# Antibody recognition of ribosomal protein bS6

The target is small ribosomal subunit protein bS6 from a Chloroflexota bacterium.

Target sequence: MRDYELLYIVHPQVDQEGLTAVIEEVKALIESTGGAVHKVEPWGLRRLAYPIQKVREGQYVLMQIGLDPQGVTEVKRGLKLKELIIRHLIVRMNE

Starting antibody Fv, numbered sequentially along each chain (VH and VL): VH: EVQLVESGGGVVQPGGSLRLSCAASGFTSNVLSSHWVRQAPGKGLEWVSVINLYGNDTYYADSVKGRFSISRDDSKNSLYLQMNSLRTEDTALYYCAKLGFVPTSSGRNRYTSKMVWGQGTTVTVSS VL: QSVLTQPPSASGTPGQRVTISCSGSSSNIGSQYVNWYQQLPGTAPKLLIYSNSNRPSGVPDRFSGSKSGTSASLAISGLQSEDEADYYCAAKDLFSPVVFGGGTKLTVL

The two are predicted to dock like this:
């Protein structure tokens, strides 16, 4: 199991209850692949560096996670199917 | 109220093509994804395809992959399904469906999996 | 052959409470929201319950949904003759945009 940083951006109009639900769904996705969530850091509403369609801002969430090599592909696929997640990035942490 | 109206269904022979359209009216700008779902006569619901608005990503059921193509025209608020190499098992009522938010009194939207459906357009593939 | 399992039929008499089950897995019901659809004969499916237990405007409060583990349930209290319809559960799957149950034909006796 290796350590990664996951950044994802949630639709700006989602309320606090909805943001909590999205965070729990992402956690469930990671755990369903045998991964682990070590830390969750909601960063709040911020402007996008590159707007997507009509959306110019989003709610940033950073996670520190552990995944097996096969789990990265599965998590990326699951994240793309979450309509409230505008963008995501998974970066391997240094050893 | 949000309304979806499908069109373009008809009767075609196996190997033929059809293009389905879905026009939306009264729909908010908060649509997240647009879907096609079909129902063969006397059968249950089967998901066919989705287009996500953020990245224009498209996904297809294995039964239609390589034969069907989903697209959208944002200027006309329309969704399309191009169906090629049609087979008798493609005979169904085809529904357009859109996923959107449920508004709250605070001006933000509640997270939801709510979908709104059209009335459907019939496709018959007969030999 | 449906990903979610529903009983093919259910029945009740007017005024009775009826439940319809929907069984899935950790990749769908266990981790994702569940919707329920009502399909009256000859009509399009109508959203009855979304996000496990919420009712859209216009749906009577005698319809309720719940979820536990990898299973979901639709309950109809005070059963009425107009409730005779097909009922479908649906959920996102972690690896598919939507999966459906096979449907339950509800008969009001």
């Amino acid at each position: 199991m290796r350590d990664y940083e996951l950044l994802y951006i949630v639709h700006p109009q989602v309320d606090q209850e909805g943001l909590t639900a999205v965070i729990e769904e992402v956690k469930a996705l990671i755990e369903s692949t045998g991964g682990a969530v070590h830390k969750v850091e909601p960063w709040g509403l911020r402007r996008l560096a590159y707007p997507i369609q009509k959306v110019r801002e989003g709610q940033y969430v950073l996670m520190q996670i552990g995944l097996d090599p096969q789990g990265v592909t599965e998590v990326k696929r699951g994240l793309k199917l979450k309509e409230l997640i505008i963008r995501h990035l998974i970066v391997r942490m240094n050893e | 109220e949000v309304q979806l109206v499908e069109s373009g269904g008809g009767v075609v022979q196996p190997g033929g093509s059809l293009r389905l359209s879905c026009a939306a009216s009264g729909f908010t700008s908060n649509v997240l994804s647009s879907h096609w779902v079909r129902q063969a006569p006397g059968k249950g619901l089967e998901w066919v395809s989705v287009i996500n608005l953020y990245g224009n990503d498209t996904y297809y059921a294995d039964s239609v992959k390589g034969r069907f193509s989903i697209s959208r025209d944002d200027s006309k608020n329309s969704l399309y399904l191009q169906m090629n190499s049609l087979r008798t098992e493609d005979t169904a009522l085809y529904y357009c469906a859109k996923l959107g938010f449920v508004p709250t009194s605070s001006g933000r939207n509640r997270y939801t999996s709510k979908m709104v459906w059209g009335q459907g357009t019939t496709v018959t593939v007969s030999s | 052959q449906s990903v979610l399992t529903q009983p093919p039929s259910a029945s009740g008499t007017p005024g009775q409470r009826v439940t319809i089950s929907c069984s899935g897995s950790s990749s769908n019901i266990g981790s994702q929201y569940v919707n329920w659809y009502q399909q009256l004969p000859g009509t399009a499916p109508k959203l009855l319950i979304y996000s496990n237990s919420n009712r859209p405007s216009g749906v009577p409060d005698r319809f309720s949904g719940s979820k536990s583990g990898t299973s979901a349930s639709l309950a109809i209290s005070g059963l009425q003759s107009e409730d005779e319809a097909d009922y479908y559960c649906a959920a996102k799957d972690l690896f598919s945009p939507v999966v459906f149950g096979g449907g339950t034909k509800l008969t009001v006796l």

Every structure and binding outcome described here is computed by structure prediction, and none has been measured.

## 1. VH L32E + VH L53Q + VH R110D + VL F95M

The starting Fv is the first reference. Its VH L32 rests against target E83 and L84, VH L53 makes a backbone hydrogen bond to target Q53, and VH R110 forms a salt bridge with target E17. VL F95 grazes target E74, R77 and L81.

With all four changed, predicted binding is weaker, and the reference stands. The model cannot place this design reliably, so its contacts are unknown. Putting a carboxylate at VH 32 beside target E83 may be repulsive, but no single change can be blamed.

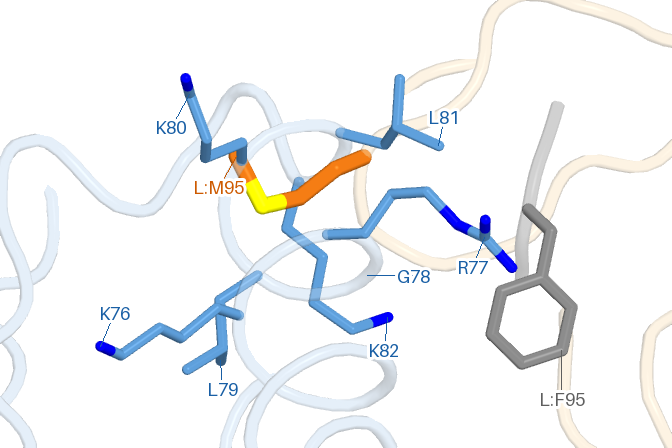
VL F95M, laid onto the reference pose beside target K76 to K82, with the old side chain gray, the new one orange and target residues blue. The close-ups each come from a single predicted structure, whose polar contacts are dashed; the text goes by what most predictions agree on, which may be fewer bonds.

## 2. VH N109D

In CDR-H3, VH N109 lies against target Q13, hydrogen bonds to it, and pairs its backbone with those of target Q13 and D15.

Aspartate leaves predicted affinity about the same and is not adopted. It keeps the shape of asparagine while adding a charge, but the pose is too uncertain to show which contacts survive.

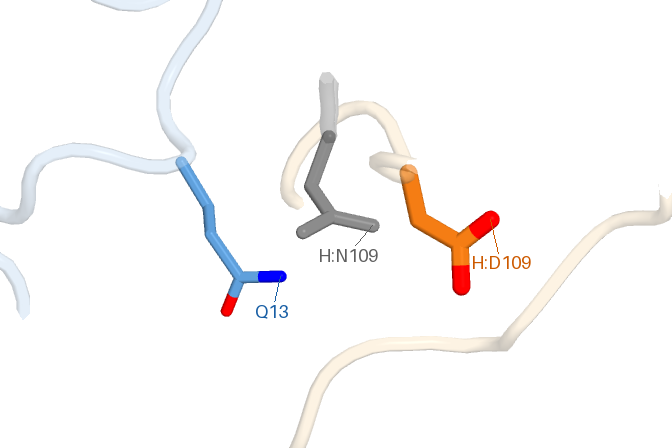
VH N109D beside target Q13.

## 3. VH D57N

VH D57, in CDR-H2, sits against target K80.

The calculation has no real preference for the neutral amide, so aspartate stays. VH N57 only brushes the lysine. Elsewhere, VH Y54 gains a backbone hydrogen bond to target Q53, while VH L32 and VH R108 lose packing with target E83 and Q13, respectively. The negative charge appears to contribute little here.

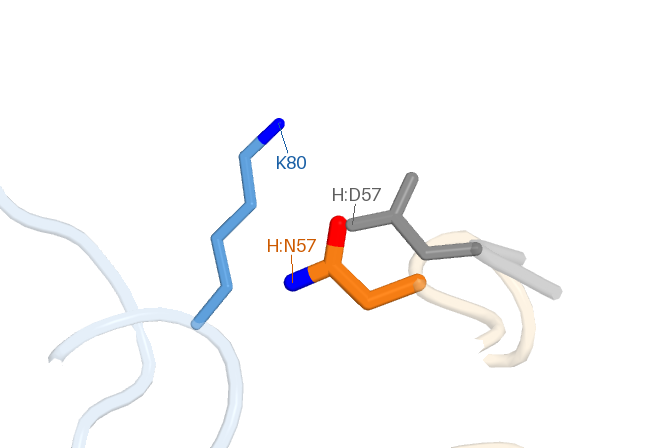
VH D57N next to target K80.

## 4. VH Y111F

The CDR-H3 residue VH Y111 contacts target G18 and L84.

Removing its hydroxyl makes little difference to predicted binding, and the reference is retained. VH F111 keeps the contact with target L84 but not with G18, which suggests that the ring is sufficient in this setting.

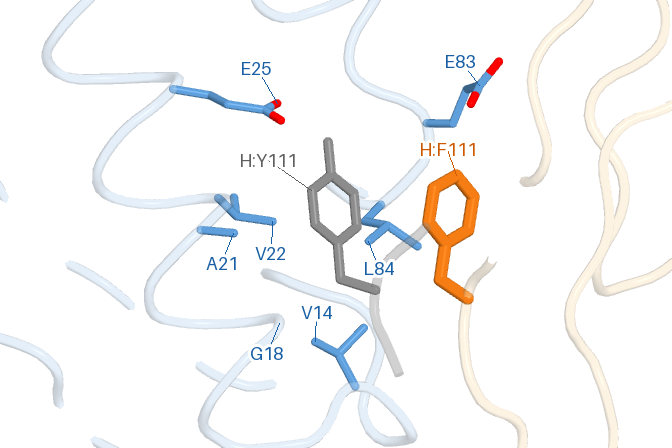
VH Y111F among target residues including G18, A21, E83 and L84.

## 5. VH R110T

This change removes the CDR-H3 arginine that forms a salt bridge with target E17.

Predicted affinity is essentially unchanged, and threonine is not carried forward. VH T110 makes no persistent target contact, although VL Y33 now meets target A21 and VL F95 gains a backbone hydrogen bond to target R77. These may compensate, or the salt bridge may be worth little, as is common for ion pairs exposed to water.

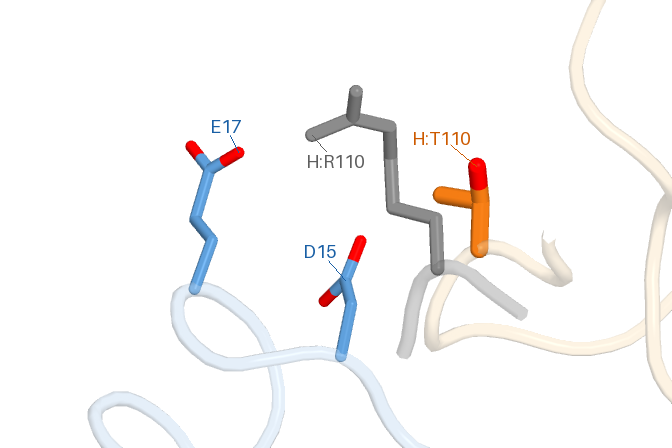
VH R110T with target D15 and E17.

## 6. VL L94F

VL L94, in CDR-L3, leans on L29 in a target helix.

Phenylalanine brings a large predicted gain, and this design becomes the reference. The ring spans target A28, L29 and S32, about a turn of the helix. Neighboring VL F95 settles against target G78, and VH Y111 gains packing and a hydrogen bond with target E83, while VH R108 and VH N109 lose packing with target Q13. The broad aromatic face probably covers a largely nonpolar patch that leucine only partly reaches.

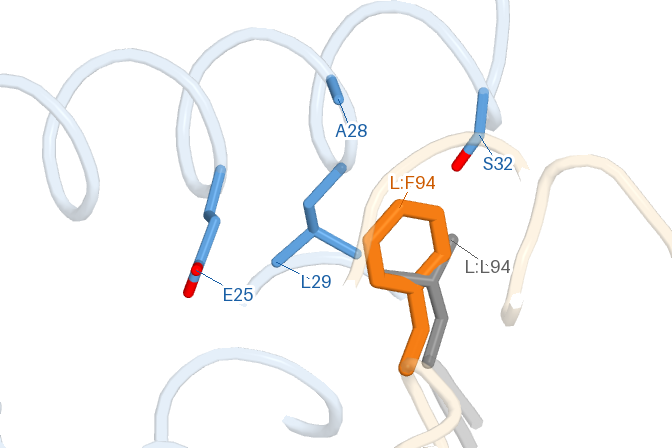
VL L94F against target E25, A28, L29 and S32.

## 7. VH N52L

VH N52, in CDR-H2, makes only glancing contact with target K80.

Leucine is predicted to strengthen binding and joins the reference. Its own contacts with target K80, L81 and E83 are light. However, VH S33 gains packing and a hydrogen bond with target E83, and VH Y54 gains a hydrogen bond to target H11. VH Y59 and VH Y111 lose packing with target K80 and E83, respectively. The benefit may therefore be indirect, with a nonpolar side chain helping nearby residues to seat.

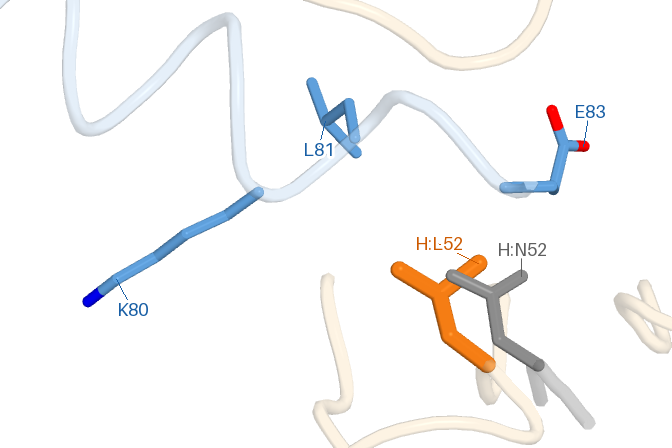
VH N52L near target K80, L81 and E83.

## 8. VH L53F + VH G55S + VH D57Y + VH N109I

In the current reference, VH L53 lies against target Q53, and VH G55 has no lasting contact. VH D57 and VH N109 just reach target K80 and Q13, respectively.

Predicted affinity increases, and all four changes pass into the reference. VH F53 keeps the contact with target Q53, VH S55 skims target K80 and I86, and VH Y57 covers target K80 and L81. VH I109 fits against target H11, Q13 and V14, pairing backbones with Q13, while VH F101 gives up its packing with target H11 and Q13. VH L52 also closes in on target E83. Greater burial of surface is a plausible cause, but this design alone cannot apportion the credit.

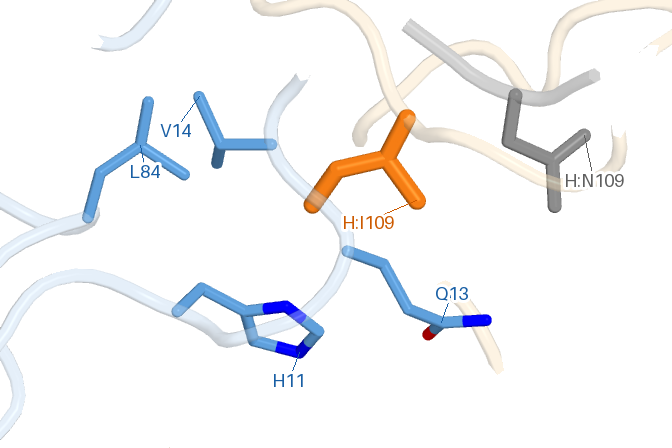
VH N109I with target H11, Q13, V14 and L84.

## 9. VH V50I

VH V50, in CDR-H2, is in marginal contact with target L81.

The larger isoleucine yields neither a predicted gain nor a loss, and valine remains. VH I50 grazes target L81 and E83, and VH Y111 regains packing with that glutamate. The extra carbon seems insufficient to create a close fit.

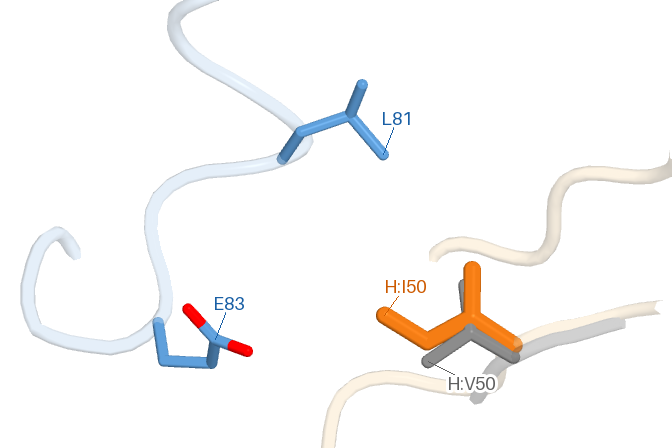
VH V50I near target L81 and E83.

## 10. VH I109N

This change restores the starting residue where VH I109 contacts target H11, Q13 and V14 and bonds to the Q13 backbone.

Predicted binding holds level, and the reference keeps isoleucine. VH N109 hydrogen bonds to target Q13, while VH F101 takes up contact with target H11, V14 and L84, perhaps standing in for the lost packing. The predicted gain in design 8 thus probably comes from one or more of its CDR-H2 changes.

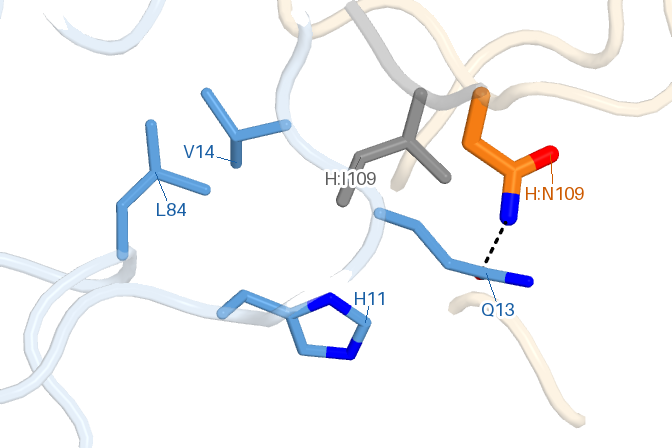
VH I109N beside target H11, Q13, V14 and L84.

## 11. VL F94S

VL F94 lies across target A28, L29 and S32.

Serine is disfavored by the calculation, so phenylalanine stays. VL S94 makes only faint contact with target L29, G78 and L81, and VL F95 loses its packing with target G78. Together with design 6, this suggests that a large nonpolar side chain here both covers the helix and supports the neighboring ring.

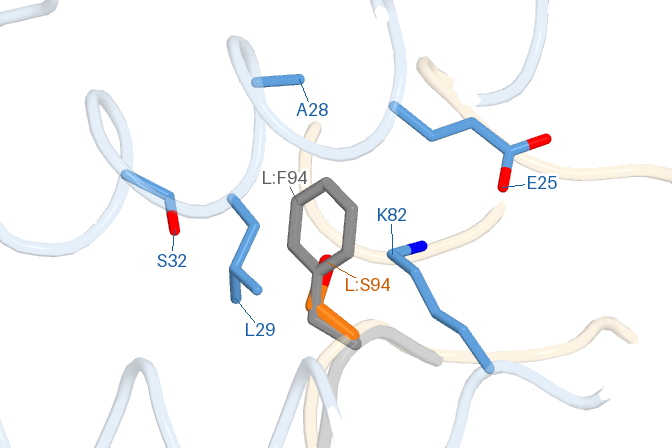
VL F94S with target E25, A28, L29, S32 and K82.

## 12. VH I109V

Valine trims one carbon from the isoleucine that meets target H11, Q13 and V14.

There is no appreciable shift in predicted affinity, and the reference is unchanged. VH V109 preserves the backbone bond and the packing with target Q13 and V14, while VH F101 picks up target H11 and L84. Again, the two CDR-H3 residues appear able to share this surface.

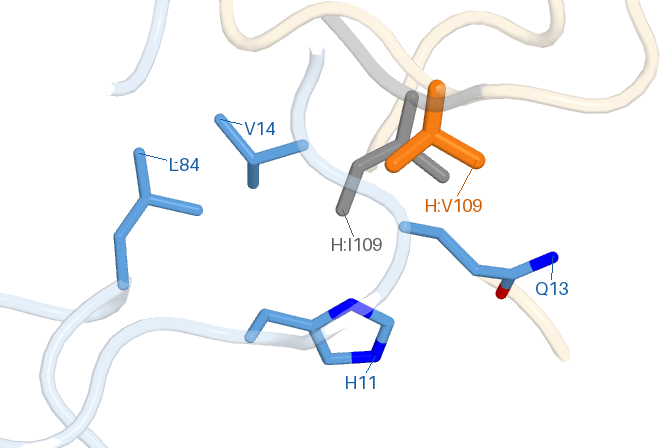
VH I109V against target H11, Q13, V14 and L84.

## 13. VH L99W

VH L99, near the start of CDR-H3, rests against target E83.

Predicted affinity decreases with tryptophan, and the change is discarded. VH W99 reaches both target E83 and L84, and VH Y54 and VH F101 also gain contacts. However, VH I109 loses packing with target H11, and VL K92 loses its hydrogen bond to the backbone of target L81. The bulky indole may crowd the polar groups around target E83, at a cost that added contact does not repay.

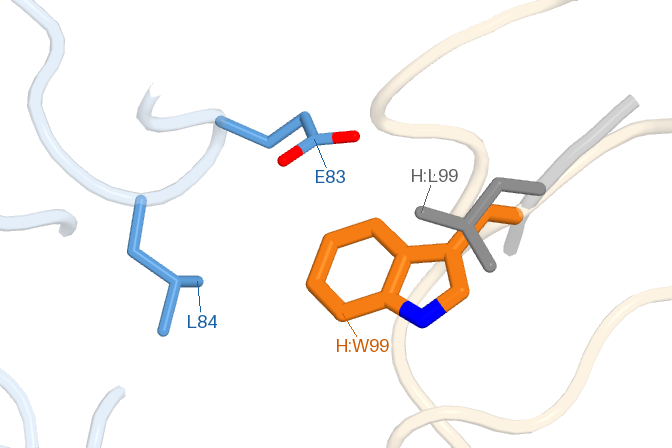
VH L99W beside target E83 and L84.

## 14. VH L99N

The same leucine, which contacts target E83, is now exchanged for a polar residue of similar size.

Predicted binding is about as strong as before, and leucine is kept. VH N99 only brushes target E83. The bond from VL K92 to target L81 disappears here too, so its loss alone is unlikely to explain design 13. Excess bulk remains the likelier reason.

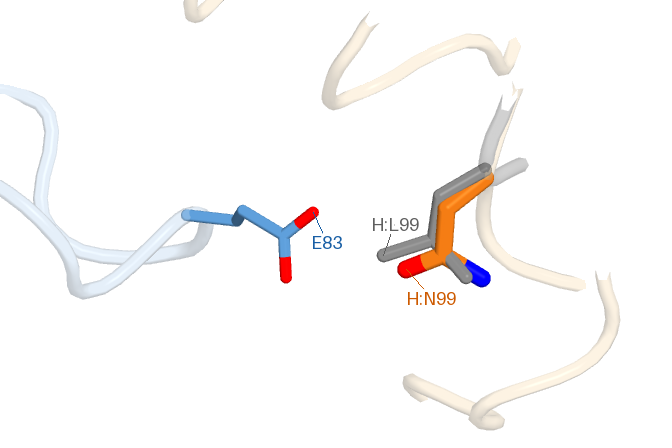
VH L99N next to target E83.

## 15. VH I109S

A small polar side chain replaces the isoleucine lying against target H11, Q13 and V14.

The calculation treats the two about equally, and the reference stands. VH S109 lacks the backbone bond and lightly touches target Q13, V14 and D15. VH F101 once more covers target H11, V14 and L84, which may explain why the position is so tolerant.

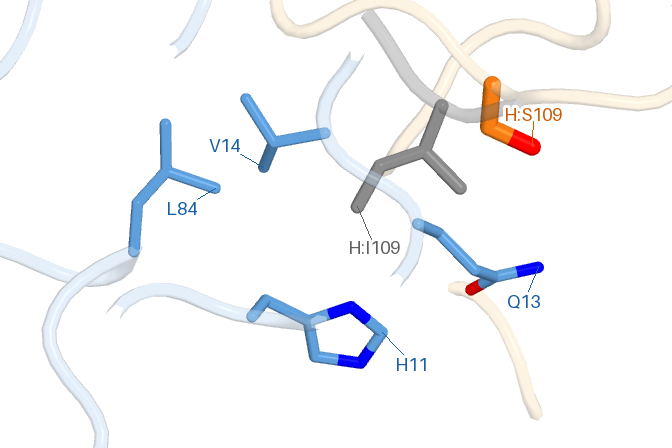
VH I109S with target H11, Q13, V14 and L84.

## What the predictions favor

The best design overall is design 8, which carries VH N52L + VH L53F + VH G55S + VH D57Y + VH N109I + VL L94F. Its predicted binding is far stronger than that of the starting Fv, and its interface is modelled with confidence.

Final sequence: VH: EVQLVESGGGVVQPGGSLRLSCAASGFTSNVLSSHWVRQAPGKGLEWVSVILFYSNYTYYADSVKGRFSISRDDSKNSLYLQMNSLRTEDTALYYCAKLGFVPTSSGRIRYTSKMVWGQGTTVTVSS VL: QSVLTQPPSASGTPGQRVTISCSGSSSNIGSQYVNWYQQLPGTAPKLLIYSNSNRPSGVPDRFSGSKSGTSASLAISGLQSEDEADYYCAAKDFFSPVVFGGGTKLTVL

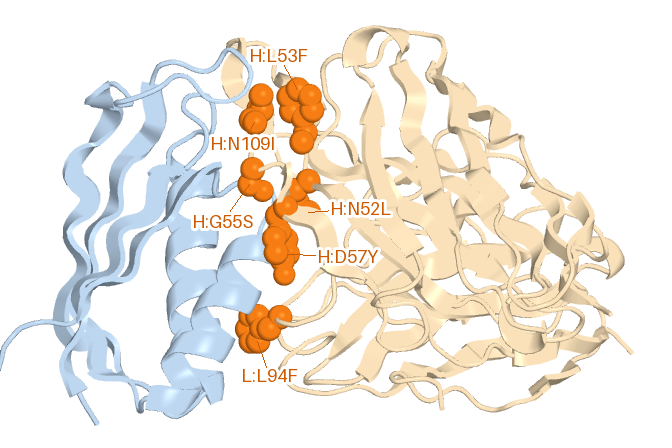
The whole final complex, with the target pale blue, the binder pale orange and side chains that differ from the start as orange spheres.

The clearest predicted preference is for a large nonpolar ring at VL 94, lying across target A28, L29 and S32. Phenylalanine is favored over both leucine and serine. Beside it, VL F95 covers target L29, E74, R77 and G78.

Around target K80, L81 and E83, the predictions favor a more hydrophobic CDR-H2. Leucine at VH 52 is supported on its own, whereas VH F53, S55 and Y57 are supported only as a group. Target E83 also has polar partners, a hydrogen bond from VH S33 and a salt bridge from VL K92, and VH Y54 and Y59 hydrogen bond to target H11 and R77, respectively. These binder residues are never varied, so their importance is inferred from the modelled contacts alone.

VH 109 accepts isoleucine, valine, asparagine or serine, and the charges at VH 57 and VH 110 and the hydroxyl of VH Y111 appear dispensable where tested. VH 99 accepts a medium-sized side chain, polar or nonpolar. The predictions argue against tryptophan there, against a small polar residue at VL 94, and against the combination VH L32E + VH L53Q + VH R110D + VL F95M.